# Side-chain changes in a nanobody against a CinA C-terminal domain

The site on this bacterial CinA C-terminal domain-containing protein poses a mixed chemical problem. Its helices present nonpolar side chains that need covering, an adjacent strand offers backbone hydrogen bonds, and charges of both signs lie nearby. All structures here are models, and the effects on binding are computed estimates that no experiment has tested.

Target sequence: MKDLRASTEKYALLNANQVRKLTGSTWGISETGATGPTGNRYGDNPGHSCIAVAGPVEKTITIETKDNDRTNNMREFSVATLKLLIESIETYNEKSLMNN

Starting nanobody sequence: QVQLQESGGGLVQAGGSLRLSCAASGRTDNIIIMGWFRQAPGTEREFVAAIILIDGKPYYADSVKGRFTISIDKAKNTVYLQMNSLKPEDTAVYYCAALQRAGGSFYAKYWGQGTQVTVSS

The predicted pose of the binder on its target:
Amino acid sequence: MKDLRASTEKYALLNANQVRKLTGSTWGISETGATGPTGNRYGDNPGHSCIAVAGPVEKTITIETKDNDRTNNMREFSVATLKLLIESIETYNEKSLMNN
Amino acid sequence: QVQLQESGGGLVQAGGSLRLSCAASGRTDNIIIMGWFRQAPGTEREFVAAIILIDGKPYYADSVKGRFTISIDKAKNTVYLQMNSLKPEDTAVYYCAALQRAGGSFYAKYWGQGTQVTVSS
């Protein structure tokens, strides 16, 4: 059986879709991971994060900062979240233009 | 909850400048990103610029790089968009957006009401 645990891309995507449906929004965003200074009970190192964007386009990414500093990890996770969201919107806009 | 109030839109001649402001109020803790999107009639909403609050690092769409500057006053929870060298193609409603970490793994998104920018040739 596939393991549906926190700190995975599958879990992040499930949550992103849940947020999207609960809010009635076109896009949903979720992040799950271990900011530090310690890892999590699943054996993930600090600086591990899985981020998902759900909507007309679905994308996920896994990040390993290899850092146990919470402030730096929060920054890196925020940057990755922004980039993934922009990429998802740009992908959708390109598909909309091609379908004209 | 978070409320976003835009200001600074208007009519400007091509080559001119405008400065947009967006003030965030309410429960503003854990806002991680603020930024701007725009939408012209008959088009999809497109990304313009954003700033990461923790380090102040800005990000721009290719179409506005070198002309627009995003900045933040963290004490006022206010983000600014300085728009220089404006072109008719920049004509749109500009929406402020904020992304807030809302407990657990979830993010909440907020939109302002929008402010009209019209660039005449």

Numbering is sequential along each chain rather than following an antibody scheme. Mutations are always in the nanobody, and the residues they contact belong to the target. Each step modifies the running best, initially the starting design.

## Step 1: D55W, R101L and S105Y

Asp55 and Arg101 form salt bridges with the target's Arg75 and Glu31, while Ser105 hydrogen-bonds to Ser30 and Glu31. Replacing them is predicted to hurt binding severely. No reliable pose emerges, plausibly because charge pairing is lost as bulk is added.

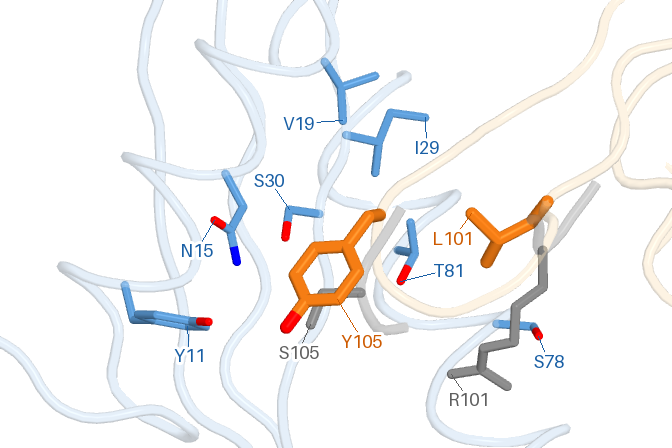
S105Y and R101L near target Asn15, Ile29 and Ser30, with old side chains in gray, new ones in orange and target residues in blue. Each close-up shows one of several predicted models, with close polar atoms joined by dashes; the text follows the consensus of the predictions, so the two can differ.

## Step 2: I33P, R101M and Y107F

Ile33 rests on the target's Leu82, Arg101 pairs with Glu31, and Tyr107 covers Ile29, Ser30, Glu31 and Thr81. For modeled binding, this combination is highly detrimental. The complex is uncertain; proline may distort CDR1, and methionine cannot form a salt bridge.

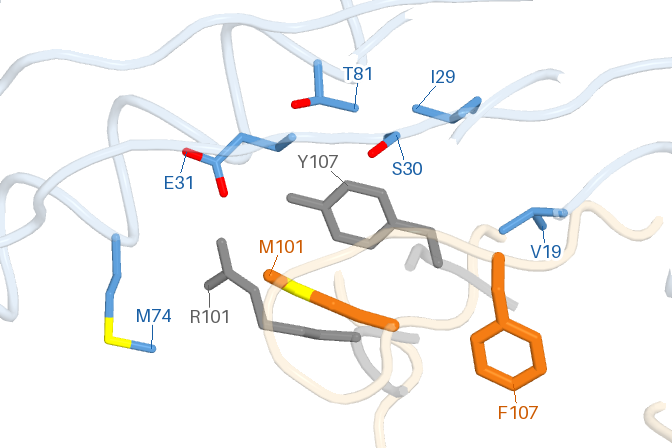
Y107F and R101M with target Ile29, Glu31 and Thr81.

## Step 3: S105A and F106I

Ser105 binds the target strand, and Phe106 lies against Asn15 and Val19. With these mutations, binding should persist about unchanged, so neither is kept. Ala105 preserves the backbone hydrogen bonds and touches Thr32, while Ile106 retains only Val19. Nanobody Glu44 and Arg45 gain hydrogen bonds to target Ser96 and Asn93. Gains and losses may cancel.

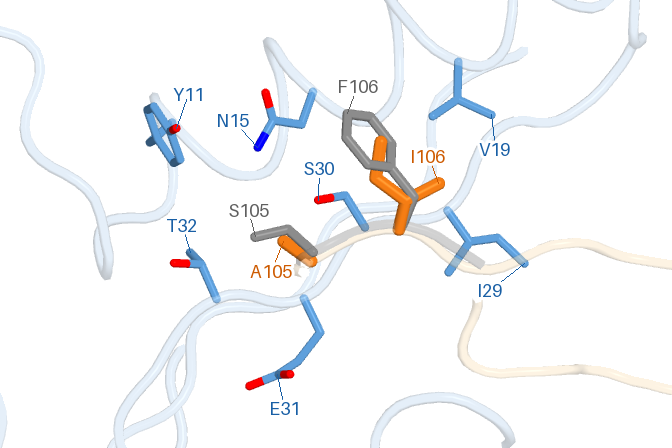
S105A and F106I with target Val19, Ser30 and Thr32.

## Step 4: I52F and S105R

Ile52 sits against the target's Ser78, Val79 and Leu82, and Ser105 adjoins the strand. Predicted engagement falls far below the running best. The placement becomes unreliable, perhaps because the larger side chains crowd a close fit.

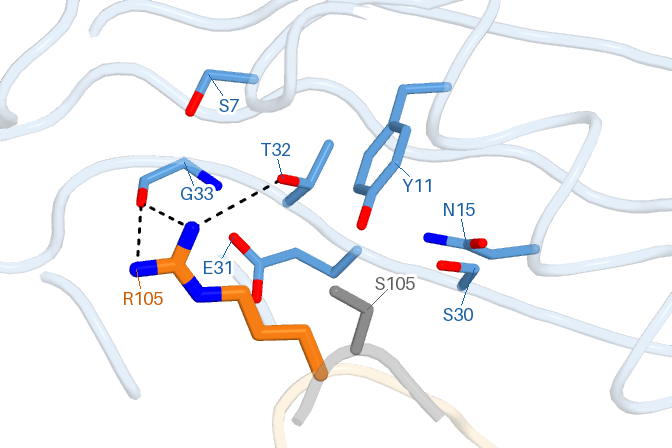
S105R with target Tyr11, Asn15 and Ser30.

## Step 5: D55Y and K109Y

Asp55 pairs with target Arg75, while Lys109 touches Ile29 and hydrogen-bonds to the Trp27 backbone. The two tyrosines are expected to hurt binding. No dependable pose results, and losing the acid opposite Arg75 is one possible cause.

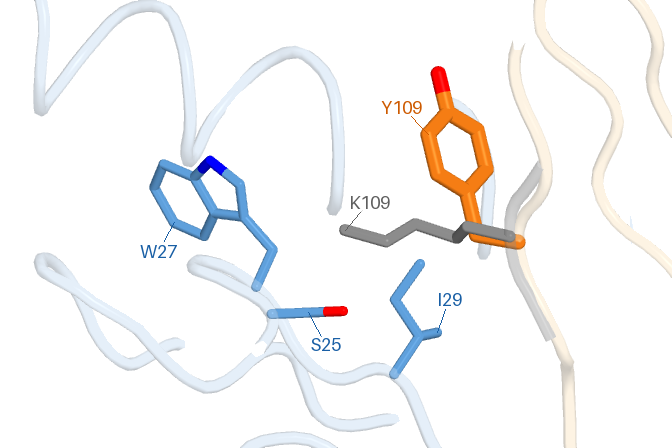
K109Y laid onto the earlier design's pose, with target Ser25, Trp27 and Ile29.

## Step 6: I52V and A102Y

Ile52 contacts the target's Ser78, Val79 and Leu82, whereas Ala102 has no steady partner. As far as predicted binding goes, the pair is detrimental. The model settles on no clear arrangement, so underfilling by valine cannot be distinguished from disruption by tyrosine.

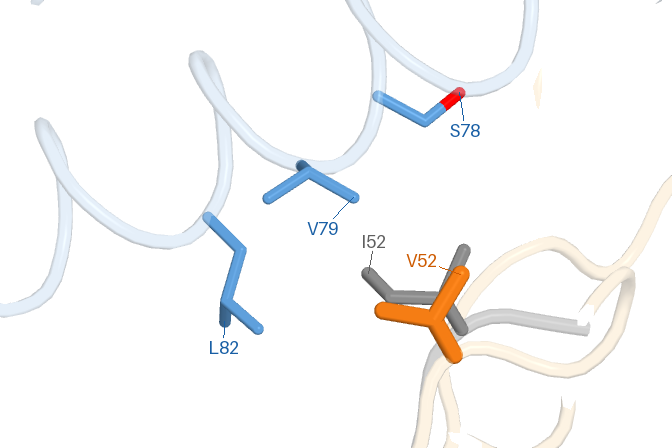
I52V with target Ser78, Val79 and Leu82.

## Step 7: Y59D, S105N and Y107H

Tyr59 touches target Leu82, and Ser105 and Tyr107 line the strand. When these mutations are applied, binding should weaken. The pose is poorly defined, possibly because aspartate and histidine are worse covers for nonpolar surface than tyrosine.

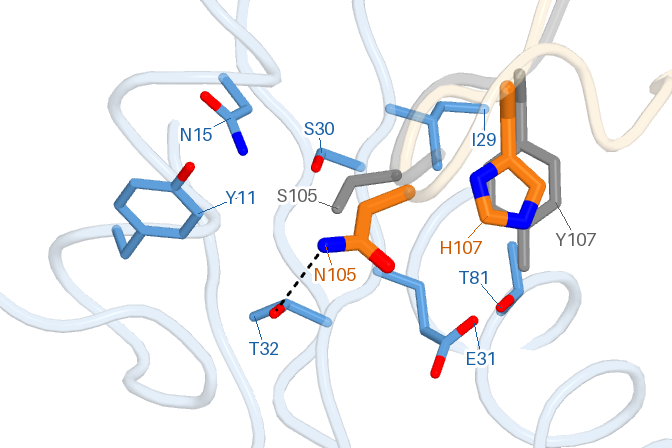
S105N and Y107H with target Ile29, Ser30, Glu31 and Thr81.

## Step 8: I33F, R101K and F106Y

Ile33 meets the target's Leu82, Arg101 pairs with Glu31, and Phe106 touches Asn15 and Val19. Computed engagement improves, and this variant becomes the running best. All the new residues keep their predecessors' partners, while nanobody Ile32 reaches target Thr81 and Lys109 hydrogen-bonds to Ser25. Preserving each position's chemistry while adjusting its shape may refine the fit, though no single mutation can be credited.

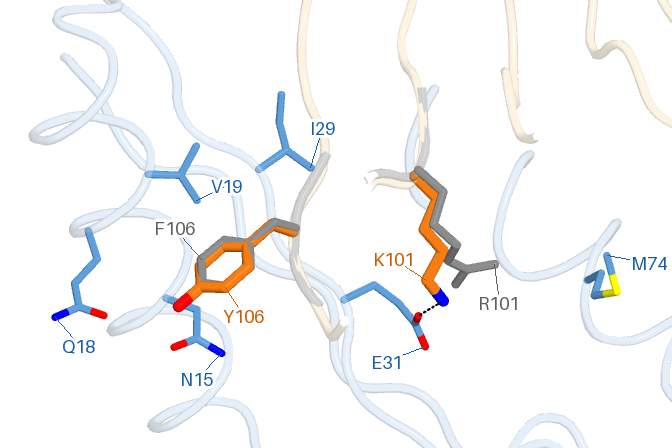
F106Y and R101K with target Asn15, Val19 and Glu31.

## Step 9: A50Y, S105Y and Y107L

Ala50 touches target Leu82, Ser105 binds the strand, and Tyr107 lies along it with a backbone hydrogen bond to Ile29. This set is predicted to hurt binding greatly. No credible pose is found; tyrosines may overfill spaces previously occupied by small residues.

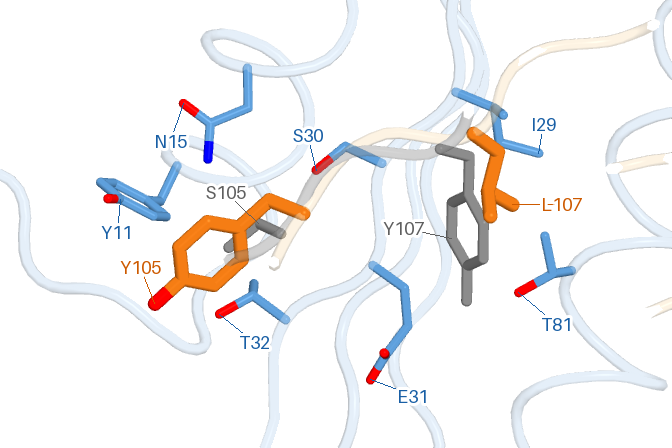
S105Y and Y107L with target Ile29, Ser30 and Glu31.

## Step 10: S105A and K109L

Ser105 hydrogen-bonds to the target's Ser30 and Glu31, while Lys109 contacts Ser25, Trp27 and Ile29. For modeled binding the pair is beneficial, and both mutations join the running best. Ala105 keeps the backbone bonds and touches Asn15. Leu109 gives up lysine's hydrogen bonds but spans Ile29 and Leu85, a nonpolar patch that probably suits it. Nanobody Tyr107 gains a hydrogen bond to Glu31 and leaves Ser30, and Ile32 leaves Thr81.

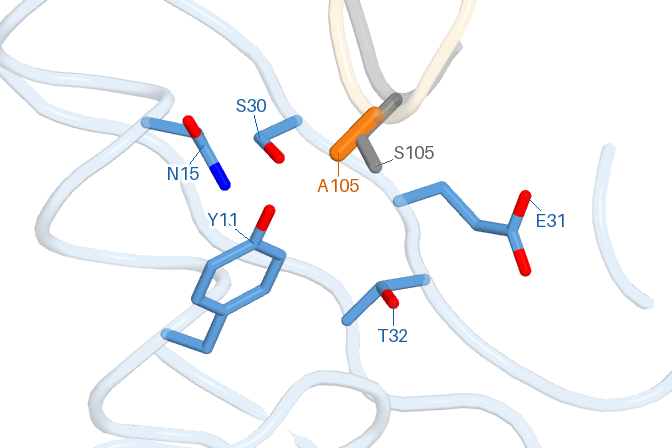
S105A with target Asn15, Ser30 and Glu31.

## Step 11: F33Y and I54V

Phe33 covers target Leu82, and Ile54 rests on Met74 and Arg75. With these mutations, binding should weaken sharply. Tyr33 still meets Leu82, but Val54 loses Met74. Nanobody Tyr107 trades Thr81 for Ser30, and Leu109 leaves Ile29. A hydroxyl in nonpolar surroundings and a shortened side chain could together loosen the packing.

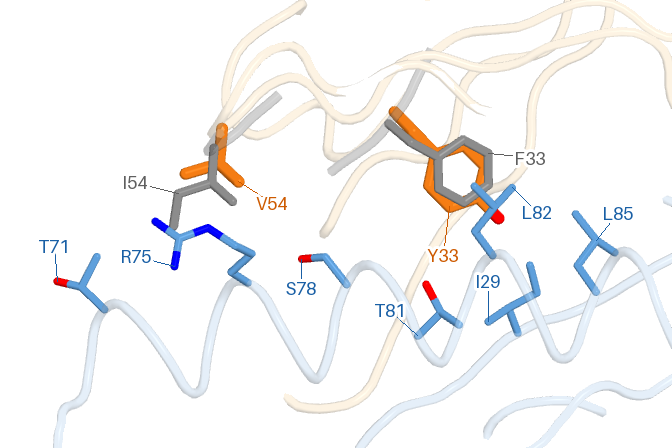
F33Y and I54V with target Arg75, Thr81 and Leu82.

## Step 12: A50S and D55R

Ala50 contacts the target's Leu82, and Asp55 pairs with Arg75. Predicted engagement is reduced relative to the running best. Ser50 stays on Leu82, but Arg55 and nanobody Lys57 now lie near Arg75, suggesting repulsion in place of the salt bridge. Nanobody Tyr107 also loses its Glu31 hydrogen bond, and Leu109 leaves Leu85.

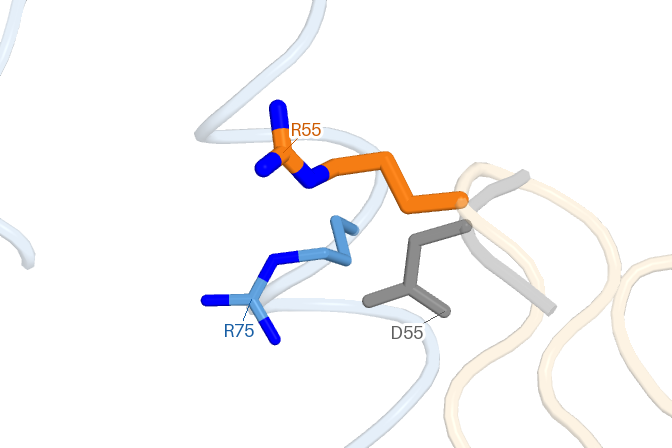
D55R with target Arg75.

## Step 13: F33M, I52F and Y59V

Phe33, Ile52 and Tyr59 all converge on target Leu82, the latter two also touching Val79. Changing them together is expected to hurt binding badly. No trustworthy pose remains although the replacements are nonpolar, suggesting that shape matters in this cluster.

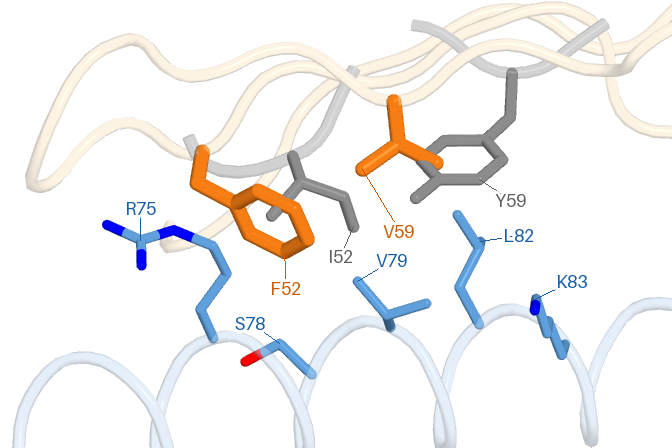
I52F and Y59V with target Ser78, Val79 and Leu82.

## Step 14: A105R and Y106F

Ala105 binds the target strand and touches Asn15, while Tyr106 covers Asn15 and Val19. In terms of computed binding, the pair is detrimental. Arg105 keeps the backbone bonds but exchanges Asn15 for Tyr11, and Phe106 retains the same partners. Nanobody Tyr107 gains Ser30 but loses Thr81 and its Glu31 hydrogen bond, so CDR3 may sit less well.

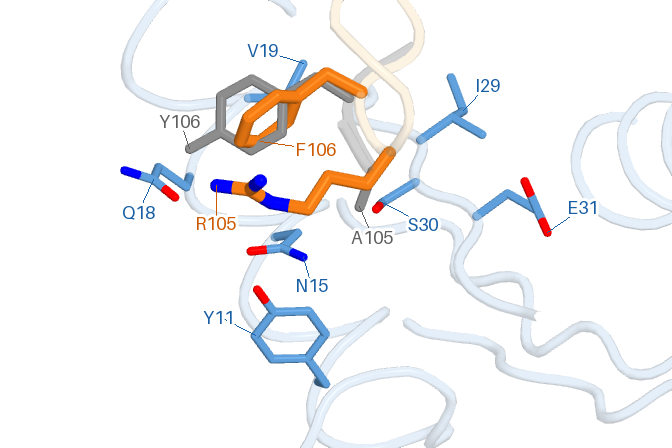
A105R and Y106F with target Tyr11, Asn15 and Val19.

## Step 15: F33L, I52Y and L109Y

Phe33 and Ile52 meet at target Leu82, and Leu109 spans Ile29 and Leu85. Once these mutations are made, binding should weaken substantially. The complex is again uncertain, perhaps because the tyrosines are too bulky for these aliphatic positions.

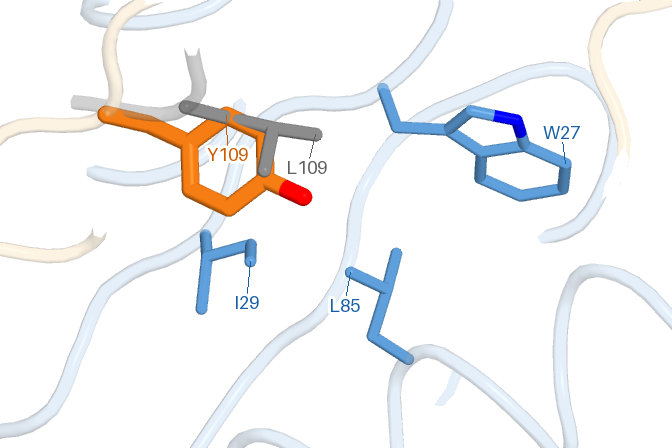
L109Y with target Trp27, Ile29 and Leu85.

## Step 16: I54T and Y107F

Ile54 touches the target's Met74 and Arg75, while Tyr107 contacts Ile29, Glu31 and Thr81. Modeled engagement drops below the running best. Thr54 only grazes Arg75. Phe107 keeps the Ile29 backbone bond and gains Ser30, but loses Thr81 and the Glu31 hydrogen bond. Nanobody Ala105 also leaves Asn15. Both the reduced packing and the missing hydroxyl may contribute.

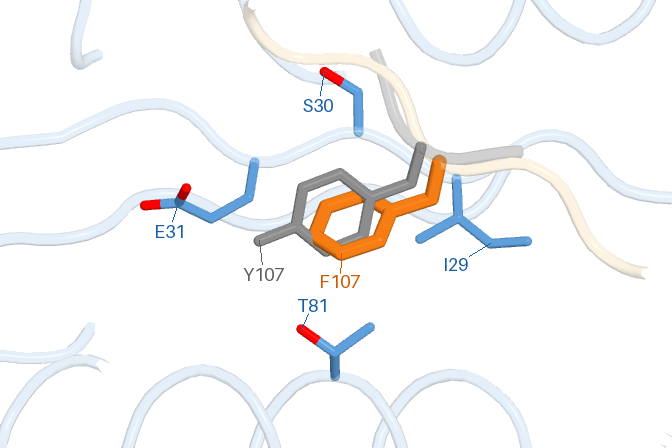
Y107F with target Ile29, Ser30, Glu31 and Thr81.

## The design with I33F, R101K, S105A, F106Y and K109L

The best design overall comes from step 10 and includes the mutations of step 8. Its predicted binding is far better than that of the starting design, with moderate confidence in the interface.

Final nanobody sequence: QVQLQESGGGLVQAGGSLRLSCAASGRTDNIIFMGWFRQAPGTEREFVAAIILIDGKPYYADSVKGRFTISIDKAKNTVYLQMNSLKPEDTAVYYCAALQKAGGAYYALYWGQGTQVTVSS

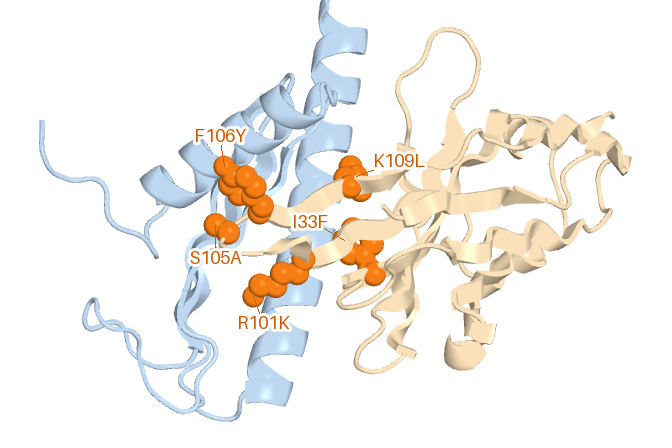
The whole final complex, with the target in pale blue, the nanobody in pale orange and side chains that differ from the start as orange spheres.

## What the target wants

The predictions favor a closely fitted nonpolar cluster around target Leu82, made of nanobody Phe33, Ala50, Ile52 and Tyr59. Ile54 extends it to Met74, and framework Phe37 and Phe47 cover Ile89 and Ile86. Complementary charges flank this surface, with an acid at nanobody position 55 facing Arg75 and a base at 101 facing Glu31.

Along the target strand, the models favor a small residue at nanobody position 105, whose backbone makes the hydrogen bonds, and tyrosine at 107 for both packing and polar contact. An aromatic ring at 106 covers Asn15 and Val19, and leucine at 109 suits Ile29 and Leu85.

The predictions argue against removing either salt bridge, placing positive charge near Arg75, resizing Ile52, shortening Ile54, replacing Tyr107, or adding bulk at 50 or 105. Because every step combines mutations, each of these preferences remains an inference.